# Exploring a minibinder for a DUF1934 protein

The target is a DUF1934 domain-containing protein from Bacillota.

Target sequence: MKTKIQLIDKISNQVIYEGKALIESDLSKEKLVFQDEERTYVWKVFEKGLIIETISEANVHLTLRQDHSTQGHIRTDFGQIDLQCRTTLYKIDKNYVEVVYELLQGKDSQNFHFILYKMNEEELHEIH

Starting binder sequence: MDEKRQRELAFLAGKFAPALPAADYRYLKRIERDPRKGERLQRFYEENRGRLTGEKLREILAELRAEE

The two are predicted to dock like this:
Amino acid sequence: MKTKIQLIDKISNQVIYEGKALIESDLSKEKLVFQDEERTYVWKVFEKGLIIETISEANVHLTLRQDHSTQGHIRTDFGQIDLQCRTTLYKIDKNYVEVVYELLQGKDSQNFHFILYKMNEEELHEIH
Amino acid sequence: MDEKRQRELAFLAGKFAPALPAADYRYLKRIERDPRKGERLQRFYEENRGRLTGEKLREILAELRAEE
Repeated sequence: MKTKIQLIDKISNQVIYEGKALIESDLSKEKLVFQDEERTYVWKVFEKGLIIETISEANVHLTLRQDHSTQGHIRTDFGQIDLQCRTTLYKIDKNYVEVVYELLQGKDSQNFHFILYKMNEEELHEIH
Repeated sequence: MDEKRQRELAFLAGKFAPALPAADYRYLKRIERDPRKGERLQRFYEENRGRLTGEKLREILAELRAEE
């Protein structure tokens, strides 16, 4: 099933992606697959956690669970690094995924805040 | 060619891939191979290792893009 989504970086209120996503659901998770001209994104949305994968020249896998220390990794032509993930907010609703997390590697710390909205095509007809 | 710098910037691009619009991601990948702008981005990264965000990264990318 395809649905229109909007991925927003809430730190800057910038839309990172707006377009169609393939959505596959079962009892335990919802999987969203979407892509732009540079990358393919896979978001696996579980009740208590989120897996984000980004497929490009850098292949990224992050496991994000609120109030847990979790793992991630990035693989490139230069090799692989491992990351510690700390998620301070994970909230889901019918058409909404919100996550706040930090990636840690030694002295490195990078911070992220995303909201992903799902939009029905009927709702999109009401938007210019 | 500084392979260590290129490696660091490649992983930086990976960490921030979900937070960068496609055009910014493409530009960052170009900067990986630019000795002058790559070194400036590496210095920026070193100064901000503790609290880097997508907004800060996009700001330095915009600054670098506006030069020349």

All structures and outcomes here are computed predictions, and no binding has been measured.

## Step 1

What does A19Y do in the loop after the binder's first helix?

Result: It makes a poorer predicted binder and is dropped. Ala19 rests against target Phe112 and Phe114. Tyrosine keeps both and hydrogen-bonds to target Tyr101, but binder Pro21 loses touch with target Gln14. Fitting the larger ring may unsettle the loop.

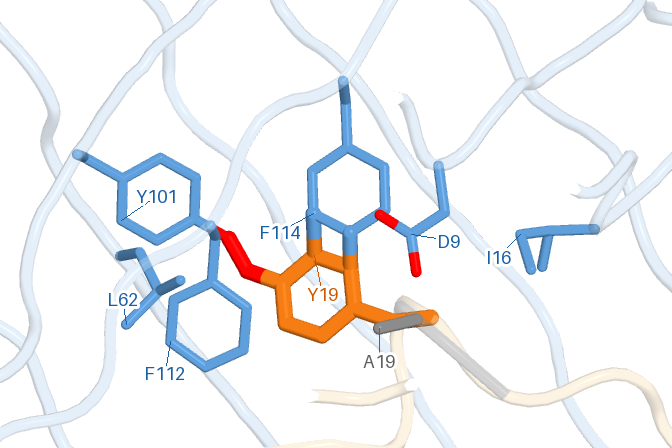
A19Y, with the old side chain gray, the new one orange, and target residues including Tyr101, Phe112 and Phe114 blue. In every panel, a dashed line is a polar contact in that particular model; the description keeps to bonds found in a majority of the models.

## Step 2

How does K15P in helix 1 fare?

Result: The variant is a poorer predicted binder, so lysine stays. Lys15 lies against target Ile74 and Leu103, hydrogen-bonds to Gln105 and Gln110, and forms a salt bridge with Asp108. Proline keeps the nonpolar contacts but cannot make those polar bonds, a likely reason for the decline. It may also strain the helix.

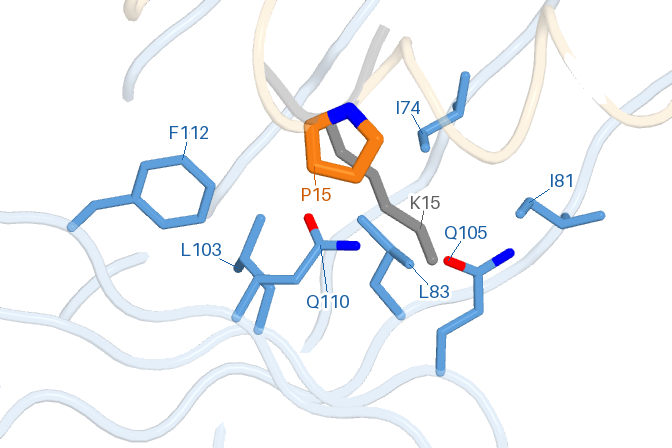
K15P near target Ile74, Leu103, Gln105 and Gln110.

## Step 3

What happens when G14M adds a side chain to helix 1?

Result: Predicted binding is poorer, and the change is discarded. Gly14 only grazes target Ala58, Val60 and Ile74. Methionine settles against Ala58 and Ile74, while binder Ala10 and Phe11 lose contacts along target Phe78 to Gln80. The added bulk may nudge the helix out of place.

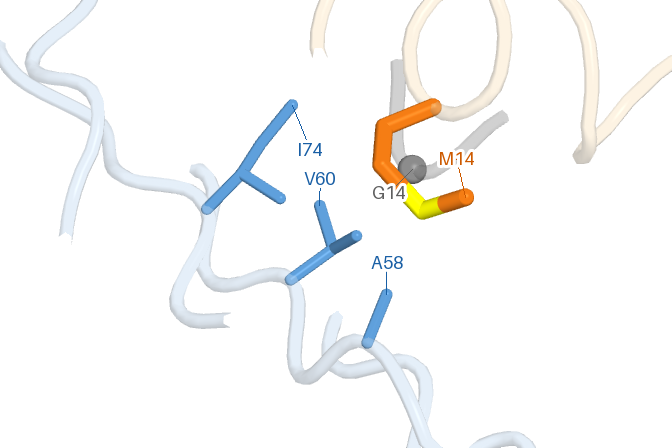
G14M beside target Ala58, Val60 and Ile74.

## Step 4

How does helix 1 respond to F16Q?

Result: This is a far poorer predicted binder, and Phe16 remains. Its ring sits against target Gln110 and Phe112, whereas the glutamine variant cannot be placed reliably on the target. Losing a hydrophobic, aromatic contact is a plausible cause.

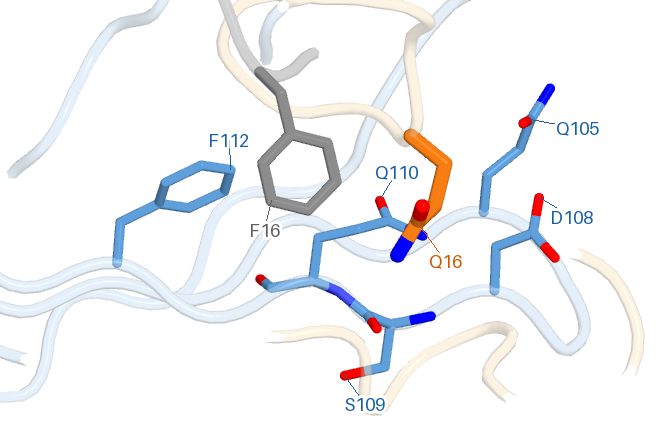
F16Q laid onto the parent's pose, near target Gln110 and Phe112.

## Step 5

What follows from Y25R in helix 2?

Result: A far poorer predicted binder emerges and is set aside. Tyr25 lies against target Glu38, Arg39 and Ser56 and hydrogen-bonds to the serine. With arginine, the binding arrangement becomes uncertain. Despite the acidic residues nearby, a positive side chain may be a poor substitute for a ring beside target Arg39.

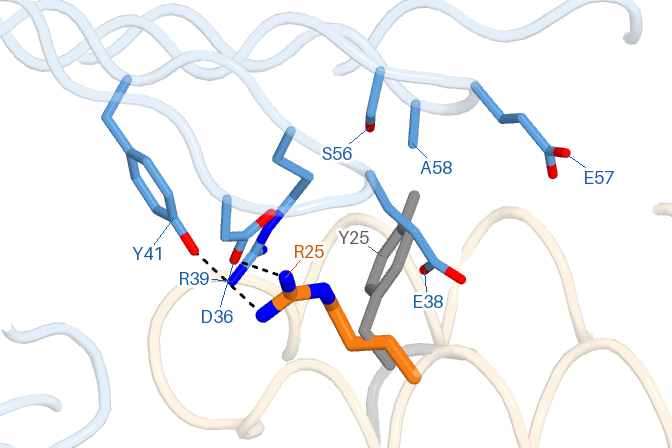
Y25R with target Glu38, Arg39 and Ser56.

## Step 6

What does K15G do in helix 1?

Result: It yields a poorer predicted binder and is not kept. Glycine gives up lysine's bonds to target Gln105, Gln110 and Asp108 and hardly reaches Ile74 or Leu103. Binder Phe11 also trades some partners. Both glycine and proline remove the charged tip and tend to destabilize helices, so either effect could matter.

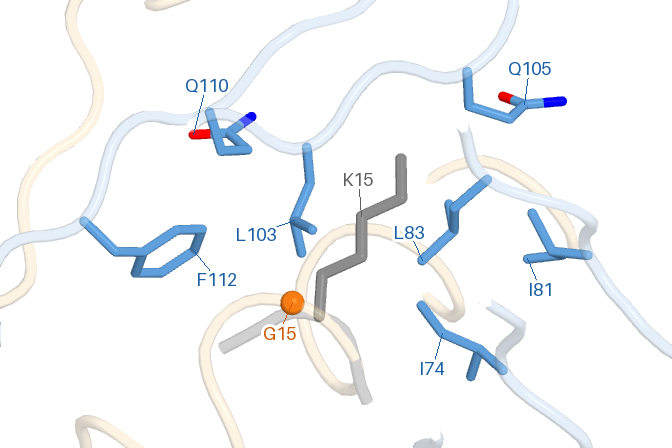
K15G among target Ile74, Leu103, Gln105 and Phe112.

## Step 7

How does A17E affect the loop after helix 1?

Result: The design becomes a far poorer predicted binder, so alanine is retained. Ala17 hydrogen-bonds through its backbone to target Arg39. Glutamate might seem a natural partner for that arginine, yet no dependable pose is found. There may be too little room for it.

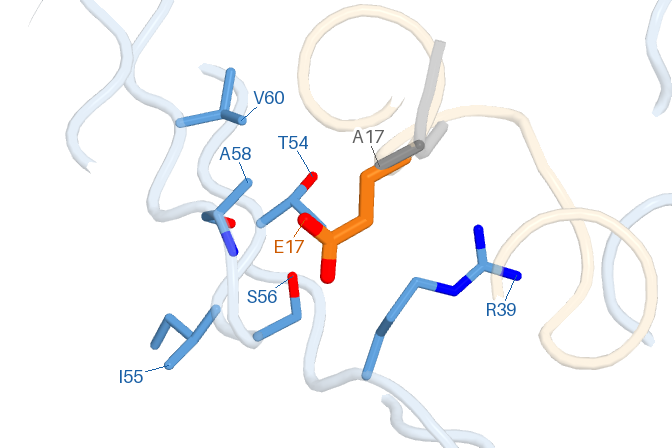
A17E superimposed on the parent's pose, beside target Arg39, Thr54 and Ser56.

## Step 8

What comes of G14W in helix 1?

Result: Tryptophan gives a poorer predicted binder, and the parent sequence stands. The ring reaches target Glu57, Ala58, Ile74 and Thr76, but the binder shifts, and its Phe11 and Lys15 both lose target Ile74. As with methionine, bulk in place of glycine appears to gain contacts at its neighbors' expense.

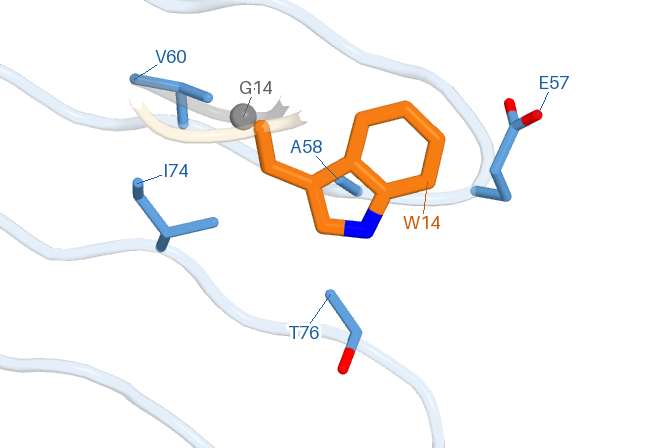
G14W with target Glu57, Ala58, Ile74 and Thr76.

## Step 9

What is the effect of E55A in helix 4?

Result: Predicted binding is about the same, and the change is not adopted. Glu55 leans on target Ser12, which alanine scarcely reaches. That contact seems to contribute little.

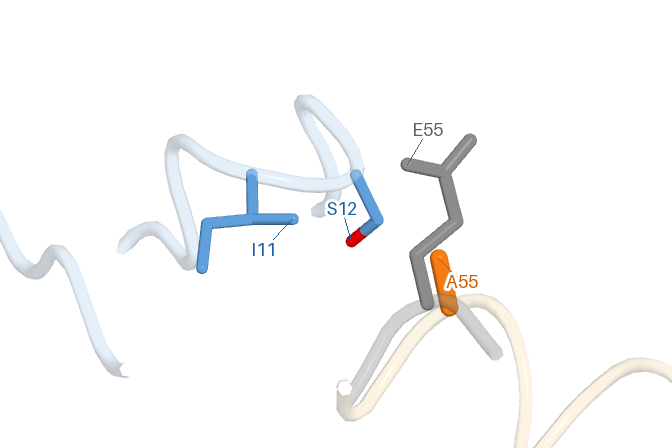
E55A next to target Ile11 and Ser12.

## Step 10

How does A10G in helix 1 compare?

Result: The variant is a comparable predicted binder, and Ala10 stays. Alanine touches target Phe78, while glycine only brushes target Ala58 and Thr76. Binder Ala19 also loses target Phe112, and binder Tyr45 its hydrogen bond to target Asp108. The contacts do not explain why these losses cost so little.

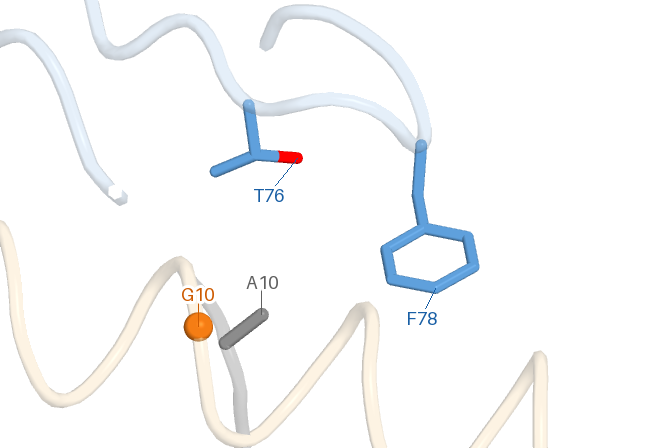
A10G near target Thr76 and Phe78.

## Step 11

What does P18N do in the loop after helix 1?

Result: It makes a far better predicted binder, which becomes the parent sequence. Pro18 contacts target Phe114. Asparagine keeps that contact, adds target Tyr41 and hydrogen-bonds to target Thr54, although binder Arg58 loses its hydrogen bond to target Gln14. A compact amide probably suits this spot because it can satisfy a hydroxyl group among aromatic rings, which proline's side chain cannot. Releasing proline's backbone constraint may also help.

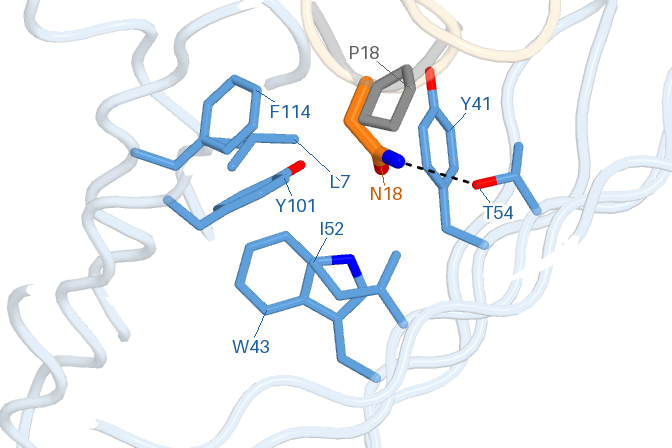
P18N among target Tyr41, Thr54 and Phe114.

## Step 12

How does G54S fare at the start of helix 4?

Result: The design is a better predicted binder and takes over as the parent sequence, carrying P18N with it. Binder Gly54 makes only faint contact with target Asp9, whereas serine hydrogen-bonds to it. A small hydroxyl is a good partner for a carboxylate and may explain the gain. Other contacts move too: binder Ala10 gains target Thr76, while binder Arg49 loses its backbone bond to target Ser109.

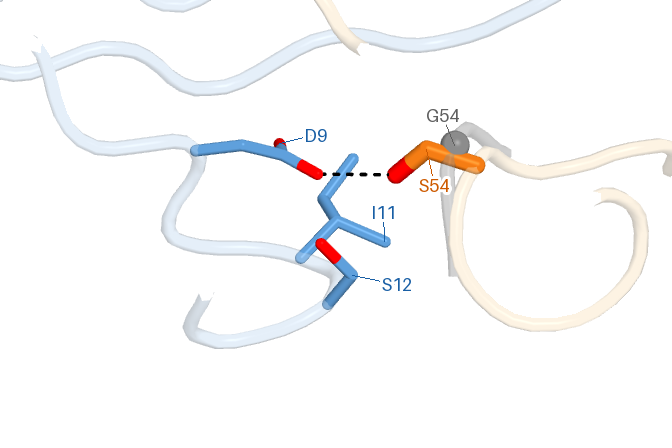
G54S beside target Asp9, Ile11 and Ser12.

## Step 13

What happens with Q6M in helix 1?

Result: Predicted binding is essentially unchanged, so Gln6 remains. Glutamine and methionine both rest on target Phe78, and making this contact more hydrophobic brings no evident benefit.

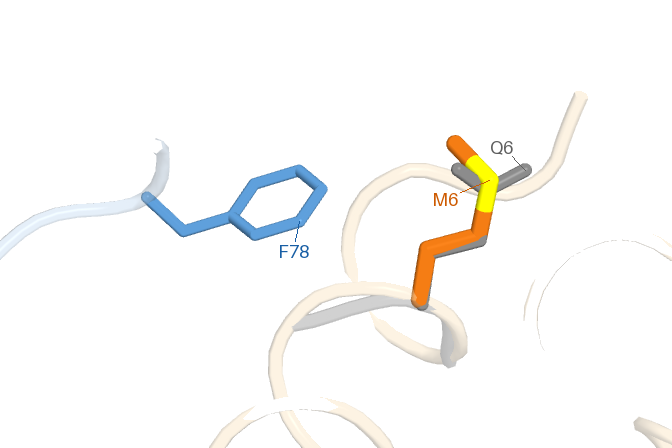
Q6M next to target Phe78.

## Step 14

How does the loop after helix 1 respond to A17Y?

Result: This change gives a far poorer predicted binder and is rejected. In the parent sequence, Ala17 touches target Thr54 and bonds through its backbone to target Arg39. Tyrosine keeps both, reaches target Val60 and hydrogen-bonds to target Ser56, but binder Tyr25 no longer packs against that serine. Taken with A17E, this suggests that large side chains crowd the site, even when they add contacts.

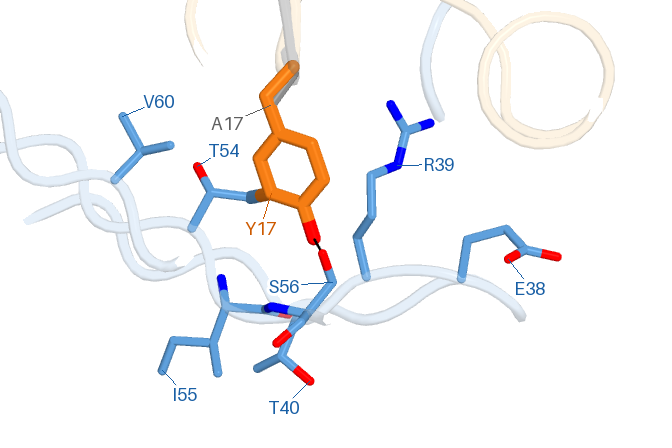
A17Y with target Arg39, Thr54, Ser56 and Val60.

## Step 15

What follows from P21W, just before helix 2?

Result: The variant is a far poorer predicted binder, and proline stays. Pro21 sits against target Ile16, but with tryptophan the binder has no trustworthy placement. The ring may be too large, or proline's rigidity may be needed to shape the loop.

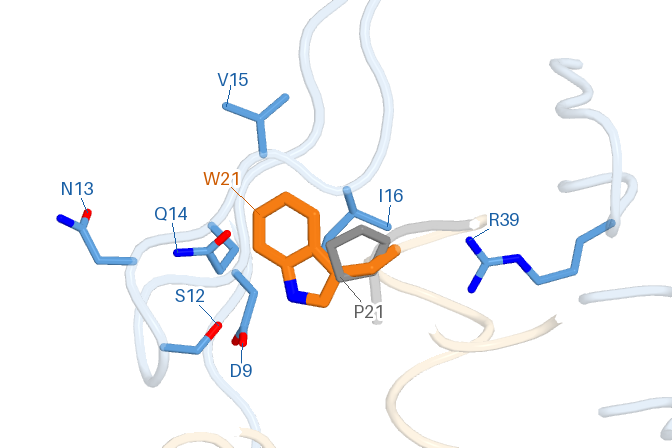
P21W overlaid on the parent's pose, near target Gln14 and Ile16.

## Step 16

What is the effect of F11I in helix 1?

Result: It leaves a similar predicted binder and is not carried forward. Phe11 spans target Ile74, Thr76, Gly79, Gln80 and Ile81, of which isoleucine keeps only Ile81. Binder Lys15 gains packing and a hydrogen bond with target Gln110, which may offset the smaller footprint.

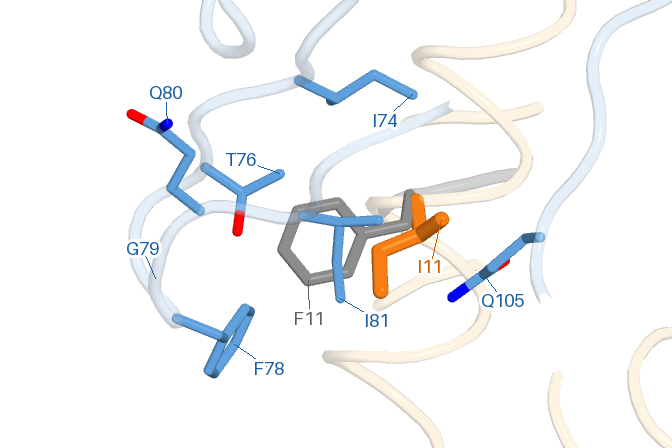
F11I among target Ile74, Thr76, Gln80 and Ile81.

## Step 17

How does R33N in helix 2 compare?

Result: Predicted binding holds about level, and the parent sequence is retained. Arg33 merely skims target Glu57, and asparagine has no consistent partner on the target. The position appears peripheral to the interface.

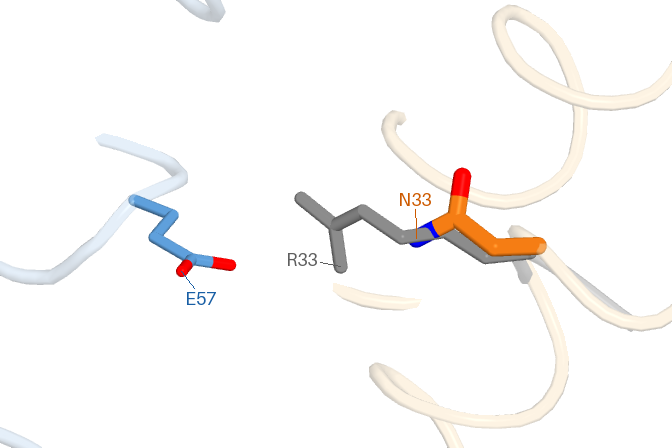
R33N near target Glu57.

## The best design

The best design carries P18N and G54S and is a far better predicted binder than the start, with a confidently modelled interface.

Final sequence: MDEKRQRELAFLAGKFANALPAADYRYLKRIERDPRKGERLQRFYEENRGRLTSEKLREILAELRAEE

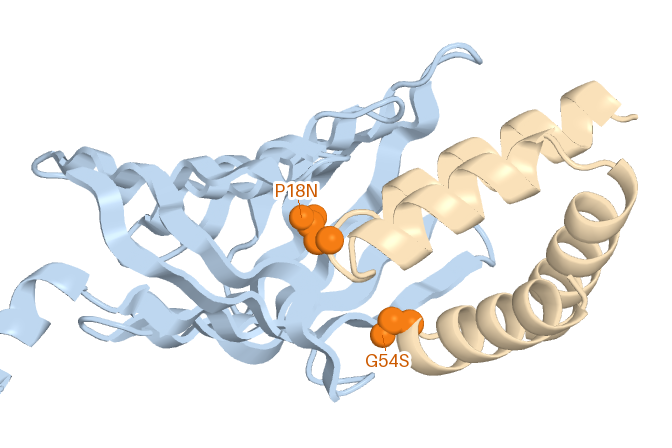
The final complex, with the target pale blue, the binder pale orange, and side chains that differ from the start as orange spheres.

## What this target wants from a binder

The predictions favor a close fit between the target's strands and the binder's stretch from the end of helix 1 into helix 2. There they favor Lys15 reaching target Gln105 and Asp108, aromatic Phe16 against target Phe112, and Tyr25 beside target Arg39 and Ser56. The gains come from compact polar side chains with a hydrogen-bond partner in reach: binder Asn18 with target Thr54, and binder Ser54 with target Asp9.

The predictions also favor keeping binder Gly14, Ala17, Ala19 and Pro21, where every larger replacement tried fares worse. Binder positions 6, 10, 11, 33 and 55 each tolerate the one change tested. The changes to avoid are those that strip away the side chain chemistry at binder positions 15, 16 and 25, or that add large side chains in and around the first loop, where new contacts can displace existing ones.